The target was phosphopantetheine adenylyltransferase from Acidimicrobiia.

Target sequence: MVKVLYPGSFDPVHNGHMEVCATTSRLFDRVVVAVMRNPQKSNPFFTDDERFEMLTEACAHLTNVEVVQFGELVVDLADRLDVDFIVKGLRGAADFESELQMAQMNRSVSGVETLFLPSNAENAFIASKYIRDITRFGTDCSHLVPEAVALRLREKMPK

Starting minibinder: MKLSKEQEKKFFDYVDKNVSGIGKVYGESIYLIIEKSSLSKEELLEILSEVFPEFADILKEVLNS

Backbone model:
């Protein structure tokens, strides 16, 4: 049985994340999608619980996916959960160097390997930061996110 | 499934020939998928054809040679 870890902030989860999650779910026996708690940020867009709830709803159709929260190093979580490796999405060449560096650091400190999955062109441009910025300015981007997220984005829209 | 040493070398030689920088990362990721996934060869190739079509073609060549 192969269990893998898909970590992230997911603030919010978007269709690019869901593509990676769905592909991972098809490839492996168990997927743990882990929402990073961020107690150091004074004003997150969505709370830890909101991000957890949205992700849980978005993944509900994937029977081998479990959603958790974590507040430790991803490598410590990977060890605690006894996962075979970490999964990360690559949106394009701009992510490549930073994600590769992080994967090499994780391997060096814990031995855990990272599997990279591409995004289709349809979803490769989607970034949570951009969704947050667009929503703060009152423009609708609900077609880029799961329905659970779209409903909650409406609550963040300016009047 | 497990590739022979010859198949493994051929896989990475094809990756080197056809891709640069970021492609090496995907080559290693696909190797992890091949090694660790409990899927059948047919199921694996179906998914790889959707997600990594260029690399699915490479794997087909390696498996048929």
């Amino acid at each position: 049985m192969v269990k893998v870890l898909y970590p992230g902030s997911f603030d919010p989860v978007h269709n690019g994340h869901m593509e990676v999650c769905a592909t991972t779910s098809r490839l492996f026996d168990r997927v743990v999608v882990a929402v990073m708690r961020n107690p150091q940020k004074s004003n997150p867009f969505f709370t830890d619980d909101e991000r957890f709830e949205m992700l849980t709803e978005a993944c509900a159709h994937l029977t081998n996916v479990e959603v958790v929260q974590f507040g430790e190093l991803v490598v410590d979580l990977a060890d605690r959960l006894d996962v075979d490796f970490i999964v990360k999405g690559l949106r394009g060449a701009a992510d490549f160097e930073s994600e590769l560096q992080m994967a090499q650091m994780n391997r060096s400190v814990s031995g855990v390997e990272t599997l990279f999955l591409p995004s289709n062109a349809e979803n490769a441009f989607i970034a949570s930061k951009y969704i947050r910025d667009i929503t703060r300015f009152g423009t609708d981007c609900s077609h880029l996110v799961p329905e659970a997220v779209a409903l909650r984005l409406r609550e963040k829209m300016p009047k | 499934m497990k590739l022979s040493k010859e198949q493994e070398k051929k896989f990475f030689d094809y990756v080197d020939k056809n891709v640069s920088g970021i492609g090496k990362v995907y080559g290693e990721s696909i190797y992890l998928i091949i090694e660790k996934s409990s899927l059948s060869k047919e199921e694996l190739l179906e998914i790889l054809s959707e997600v990594f079509p260029e690399f699915a073609d490479i794997l087909k060549e390696v498996l048929n040679s």

All structures and effects on binding described here were computed, and none was tested experimentally.

## Round 1: F52Y

With F52Y, the binder was predicted to bind much more strongly. Its loop residue Phe52 had rested against the target's Leu117 and Pro118. Tyr52 kept the Pro118 contact and hydrogen-bonded to the backbone of target Phe116. Tyrosine adds only a hydroxyl, so the gain probably came from giving the ring a polar anchor. This variant became the parent sequence.

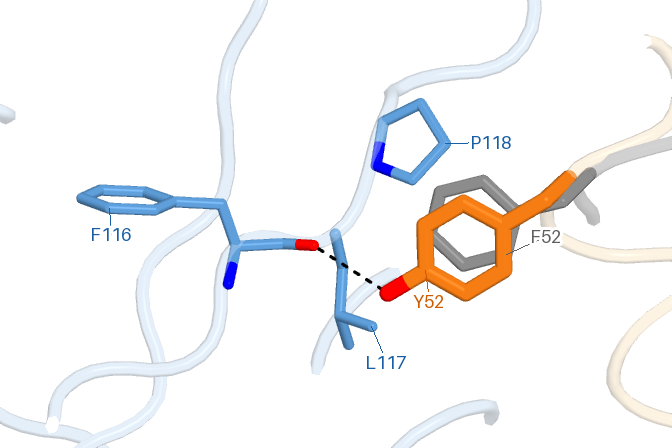
F52Y beside target Phe116, Leu117 and Pro118, with the old side chain gray, the new one orange and target residues blue. In every panel, a dashed line is a polar contact in that particular model; the description keeps to bonds found in a majority of the models.

## Round 2: I47E

By the model's reckoning, I47E made a far weaker binder than the parent sequence. Ile47, in binder helix 3, had packed against target Arg26 and Leu27. Glu47 still touched both and formed a salt bridge with Arg26, but the binder's Glu50 lost its own bridge to that arginine. The mutation apparently just swapped salt bridges while putting a charge against a leucine.

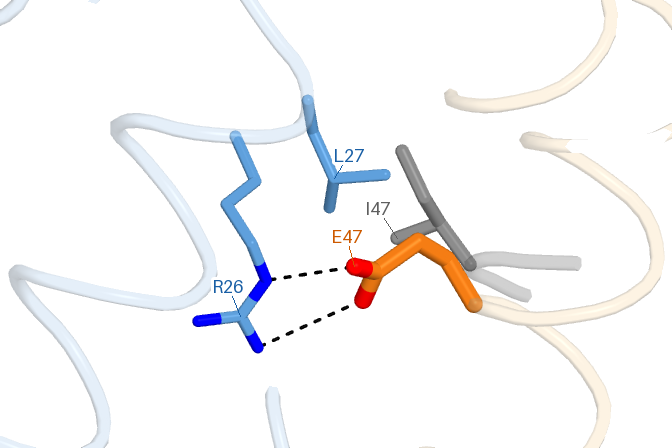
I47E with target Arg26 and Leu27.

## Round 3: I22L, Y26V, Y52F

The predicted outcome of I22L, Y26V and Y52F together was a loss of binding. In binder helix 2, Leu22 kept target Phe96 but traded Leu90 for Gly92 and Ala93. Val26 held only Pro118, where tyrosine had also reached Leu90 and Phe116. Y52F removed the backbone hydrogen bond gained in round 1, which could explain the decline without either helix mutation being harmful.

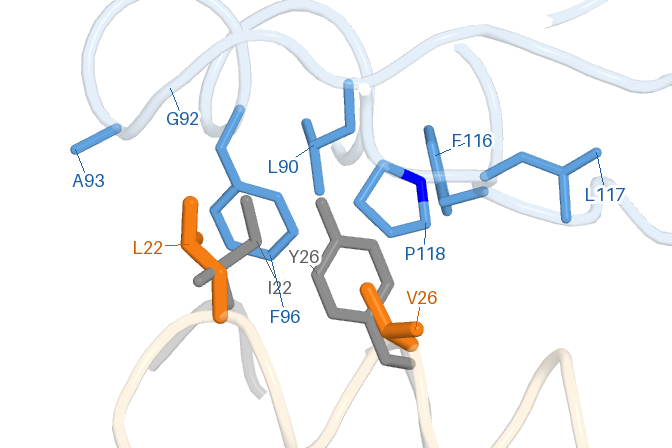
I22L and Y26V with target Leu90, Gly92, Ala93, Phe96 and Phe116 through Pro118.

## Round 4: V51E

When V51E went into the binder, predicted affinity fell sharply. Val51, in helix 3, had sat against target Thr23 and Pro118. Glu51 hydrogen-bonded to Thr23 and paired with target Arg26, but it left Pro118, and the neighboring binder Tyr52 lost its backbone bond. The new polar contacts seemingly could not repay that disruption and the cost of stripping water from a carboxylate.

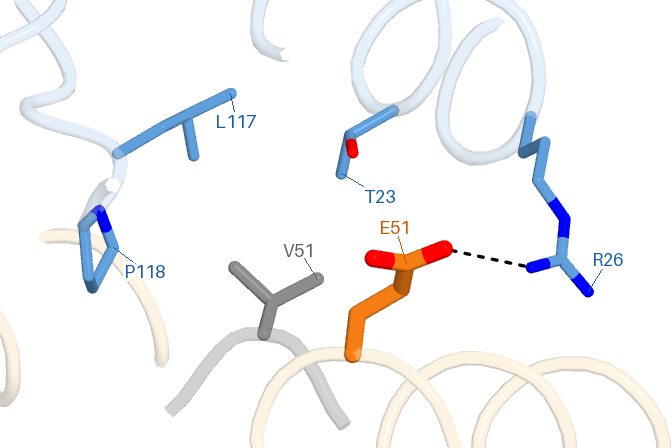
V51E with target Thr23, Arg26, Leu117 and Pro118.

## Round 5: Y52W

Carrying Y52W, the binder was expected to hold the target less tightly. The larger ring touched target Thr23, Leu27, Leu117 and Pro118, and hydrogen-bonded to the backbone of Pro118 instead of Phe116. Binder Val51 also lost contact with Pro118. Since both phenylalanine and tryptophan trailed tyrosine, the particular bond to Phe116 likely mattered more than ring size.

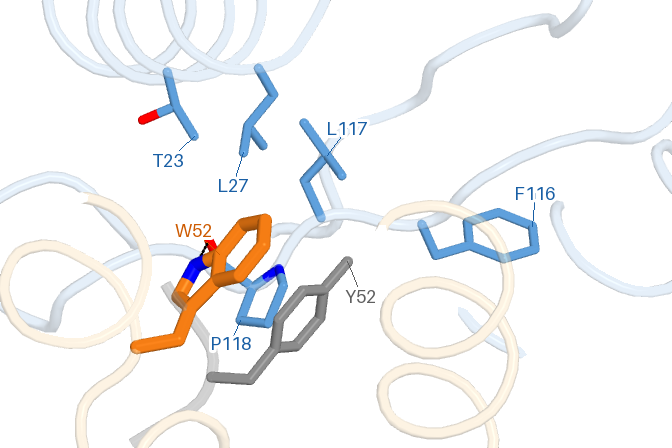
Y52W with target Thr23, Leu27, Phe116, Leu117 and Pro118.

## Round 6: Y26S

The model rated the Y26S variant about as good a binder as the parent sequence. Binder Tyr26 had lain across target Leu90, Phe116 and Pro118, whereas serine only grazed Leu90. Binder Tyr52 picked up target Leu117. The ring at 26 evidently was dispensable despite its broad contact, though the parent sequence kept it.

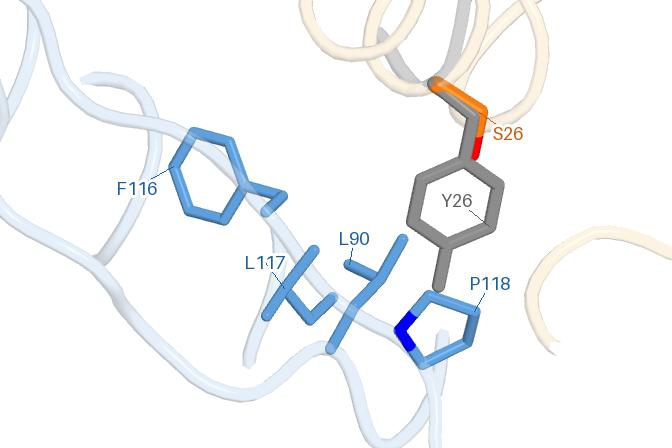
Y26S with target Leu90, Phe116, Leu117 and Pro118.

## Round 7: S29L

For S29L, the computed result was a large loss of binding. Ser29, in binder helix 2, had nestled against target Leu115 and hydrogen-bonded to the backbone of Phe116. With leucine, the model could not place the binder reliably, so there were no new contacts to read. Leucine lacks a hydroxyl and was probably too bulky so close to the target strand.

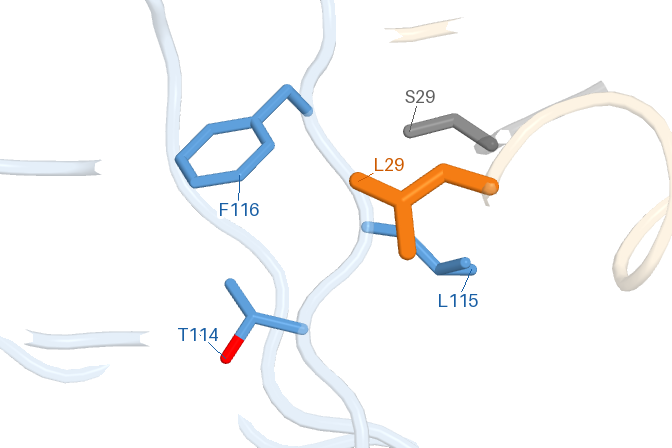
S29L, laid onto the earlier design's pose, with target Thr114, Leu115 and Phe116.

## Round 8: S29D, L39F, Y52R

Given S29D, L39F and Y52R, the binder was predicted to bind far more weakly. No dependable binding mode emerged. Charged side chains had replaced both Ser29 and Tyr52, the binder's links to the target Phe116 backbone, and a ring had replaced loop residue Leu39, which had touched target Leu27. Losing those links was a plausible cause, but the mutations could not be separated.

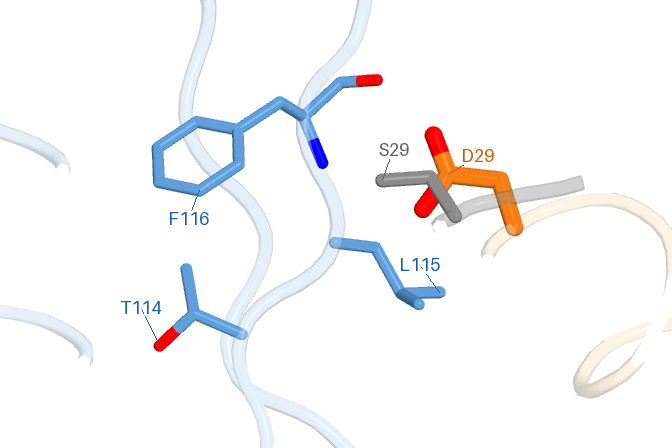
S29D, laid onto the earlier design's pose, with target Thr114, Leu115 and Phe116.

## Round 9: Y26W, L32W, I47M

In the model, Y26W, L32W and I47M produced a much weaker binder than the parent sequence. Each new side chain dropped a target partner: Leu90 at binder position 26, Glu113 at 32 and Arg26 at 47. Binder Ile33, Leu39 and Val51 lost packing too. The added bulk may have kept the surfaces from seating together, though no single mutation could be blamed.

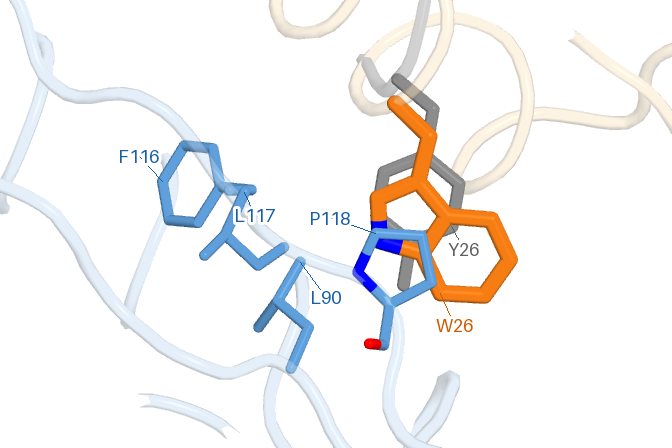
Y26W with target Leu90, Phe116, Leu117 and Pro118.

## Round 10: S38G

The predicted effect of S38G on binding was essentially nil. Ser38, in a binder loop, had hydrogen-bonded to target Asp29, while glycine made no lasting contact. That bond was probably worth little, as is common where water can readily substitute. The parent sequence stayed as it was.

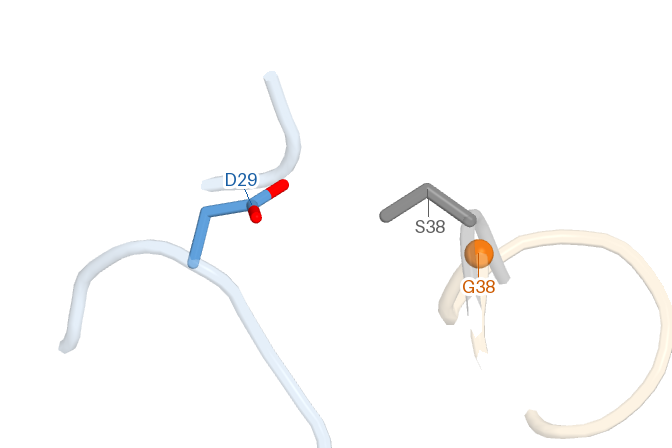
S38G with target Asp29.

## Round 11: Y26F

Once Y26F was introduced, modeled affinity dropped. Binder Phe26 kept target Leu90, Phe116 and Pro118 and added Leu117. Elsewhere, however, binder Leu32 came away from target Phe85 and Glu113, and Val51 from Pro118. Serine had been tolerated here without those losses, so a subtle shift in how the binder sat seemed likelier than a need for the tyrosine hydroxyl.

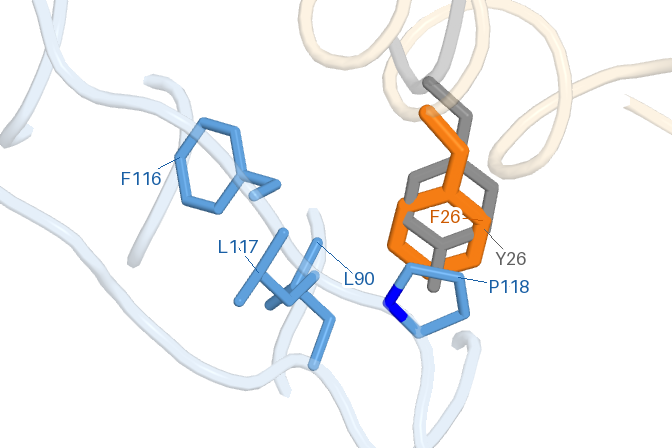
Y26F with target Leu90, Phe116, Leu117 and Pro118.

## Round 12: V25M, Y26F, S38Y

With V25M, Y26F and S38Y, the binder was expected to bind much less strongly. In helix 2, Met25 added target Leu90 to valine's partners, Phe96 and Phe116. Tyr38 left target Asp29 to pack against Met1 and bond to its backbone. Phe26 again reached Leu117, and the losses at binder Leu32 and Val51 recurred. Y26F likely explained part of the decline, but the contacts did not explain the rest.

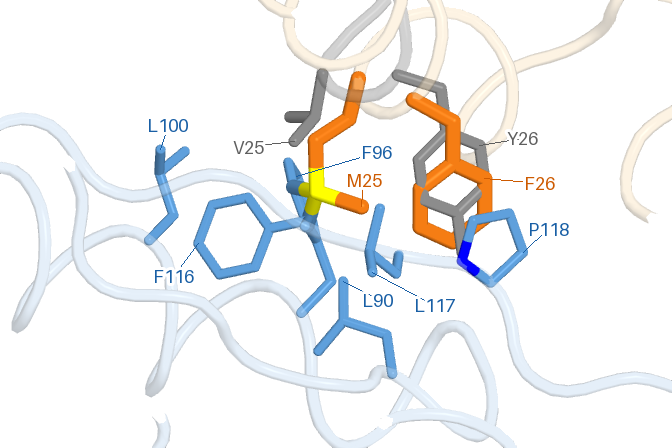
Y26F and V25M with target Leu90, Phe96, Leu100 and Phe116 through Pro118.

## Round 13: K36R

By the model's estimate, K36R bound about as well as the parent sequence. Lys36, in binder helix 2, had formed a salt bridge with target Asp84 and leaned on Phe85. Arginine did both and also packed against Asp84. Either long, positive side chain seemed to serve, and lysine was retained.

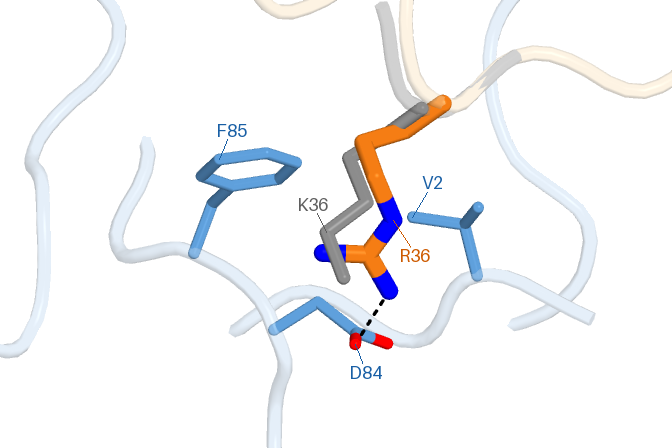
K36R with target Val2, Asp84 and Phe85.

## Round 14: K10M, S29T, A56K

The computed outcome of K10M, S29T and A56K was improved binding. Binder positions 10 and 56, in helices 1 and 4, had no stable target contact before or after. Thr29 preserved serine's packing on target Leu115 and its bond to the Phe116 backbone. Its extra methyl might have snugged the fit, or the other mutations might have acted through the binder's fold, but the contacts did not reveal which. All three were carried into the new parent sequence.

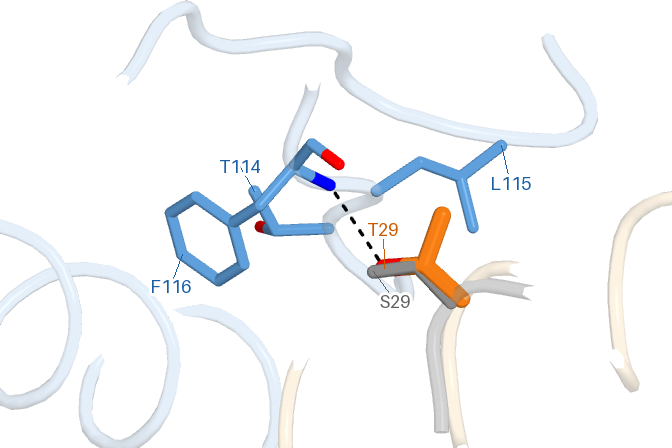
S29T with target Thr114, Leu115 and Phe116.

## Round 15: V25F, L32F, E50L

When V25F, L32F and E50L were combined, predicted affinity fell. Binder Phe25 added target Leu100 to Phe96 and Phe116, and Phe32 kept leucine's partners, Phe85, Glu113 and Leu115. Leu50 merely brushed target Arg26, with which glutamate had formed a salt bridge. That lost bridge was the most visible cost, though the larger rings could also have contributed.

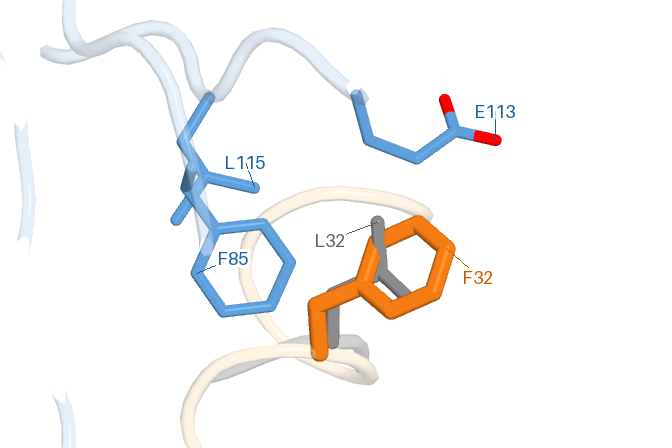
L32F with target Phe85, Glu113 and Leu115.

## Round 16: K36D, L39V, I47M

Bearing K36D, L39V and I47M, the binder was predicted to bind far less strongly. The model found no trustworthy placement for it. Asp36 would have lost lysine's reach over target Phe85 and brought a negative charge near Asp84. The other mutations altered binder residues that had packed on target Leu27. Repulsion and poorer packing were both plausible, and neither was isolated.

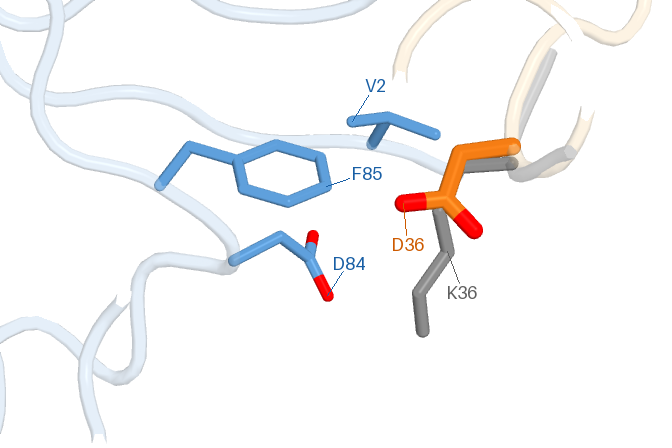
K36D, laid onto the earlier design's pose, with target Val2, Asp84 and Phe85.

## Round 17: Q7R, V19F, I22M

The model judged the variant with Q7R, V19F and I22M about equal to the parent sequence. Binder positions 7, in helix 1, and 19, in a loop, made no persistent target contact in either form. Met22 stayed on target Phe96 and exchanged Leu90 for Gly92, suggesting some latitude for hydrophobic residues there. None of these mutations was kept.

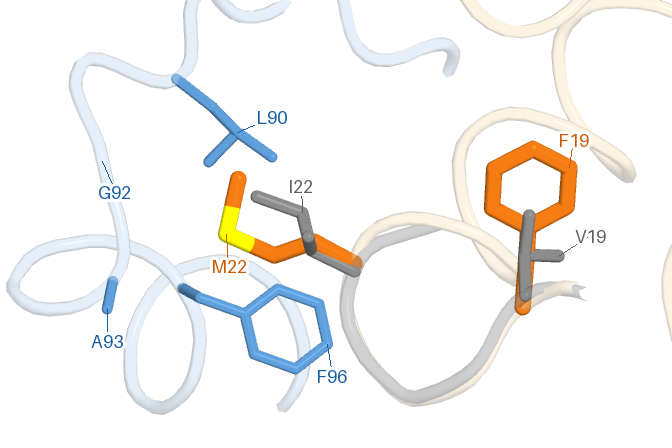
I22M and V19F with target Leu90, Gly92, Ala93 and Phe96.

## Round 18: Y26R

For Y26R, the modeled outcome was weaker binding. The binder's new arginine left target Leu90 and Phe116 and scarcely reached Pro118, while binder Glu28 ended up near the like-charged target Glu113. Serine had shed the same packing harmlessly, so the cost probably came from a long, charged side chain beside a nonpolar patch, or from the repulsion that accompanied it.

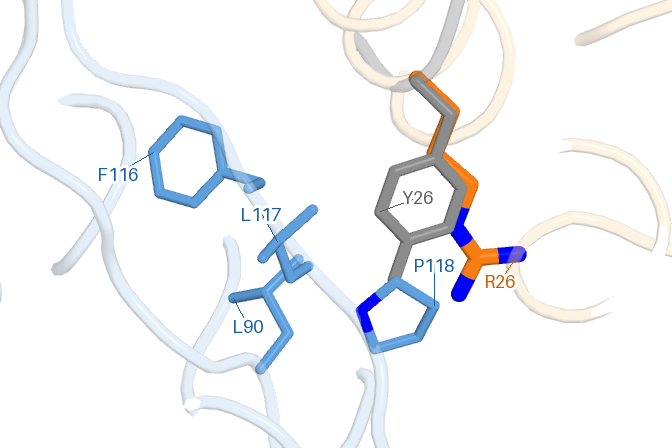
Y26R with target Leu90, Phe116, Leu117 and Pro118.

## What this target wants

The best design was the round 14 parent sequence, carrying K10M, S29T, F52Y and A56K. It had a confidently modeled interface and was predicted to bind far better than the start.

Final sequence: MKLSKEQEKMFFDYVDKNVSGIGKVYGETIYLIIEKSSLSKEELLEILSEVYPEFKDILKEVLNS

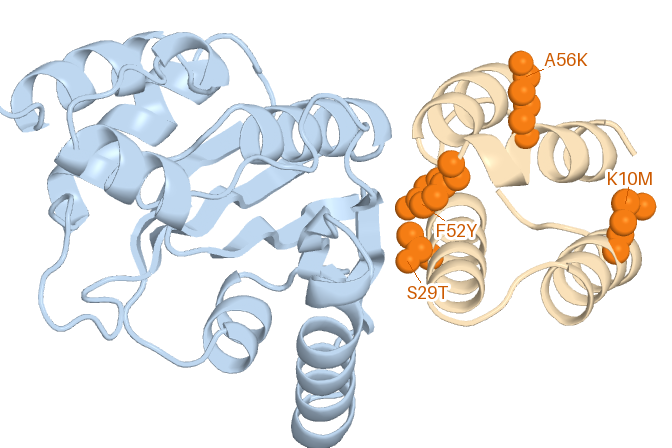
The final complex, with the target pale blue, the binder pale orange and side chains that differ from the start as orange spheres.

Above all, the predictions favored hydrogen bonds to the backbone of target Phe116, from tyrosine at binder position 52 and a small hydroxyl residue, serine or threonine, at 29.

Around those anchors, they favored moderately sized hydrophobic side chains. Binder Ile22 and Val25 covered target Phe96, Leu32 lay on Phe85 and Leu115, Ile33, Leu39 and Ile47 gathered around Leu27, and Val51 met Thr23 and Pro118. The favored charges were binder Glu50, opposite target Arg26, and lysine or arginine at 36, near target Asp84. Binder position 38 tolerated glycine, and 26 accepted tyrosine or serine but did worse with phenylalanine or arginine.

The predictions argued against glutamate at binder positions 47 and 51, leucine at 29, and phenylalanine or tryptophan at 52. Combinations that enlarged the hydrophobic residues at 25 or 32 also fared poorly, and extra contacts were no gain when they displaced existing ones.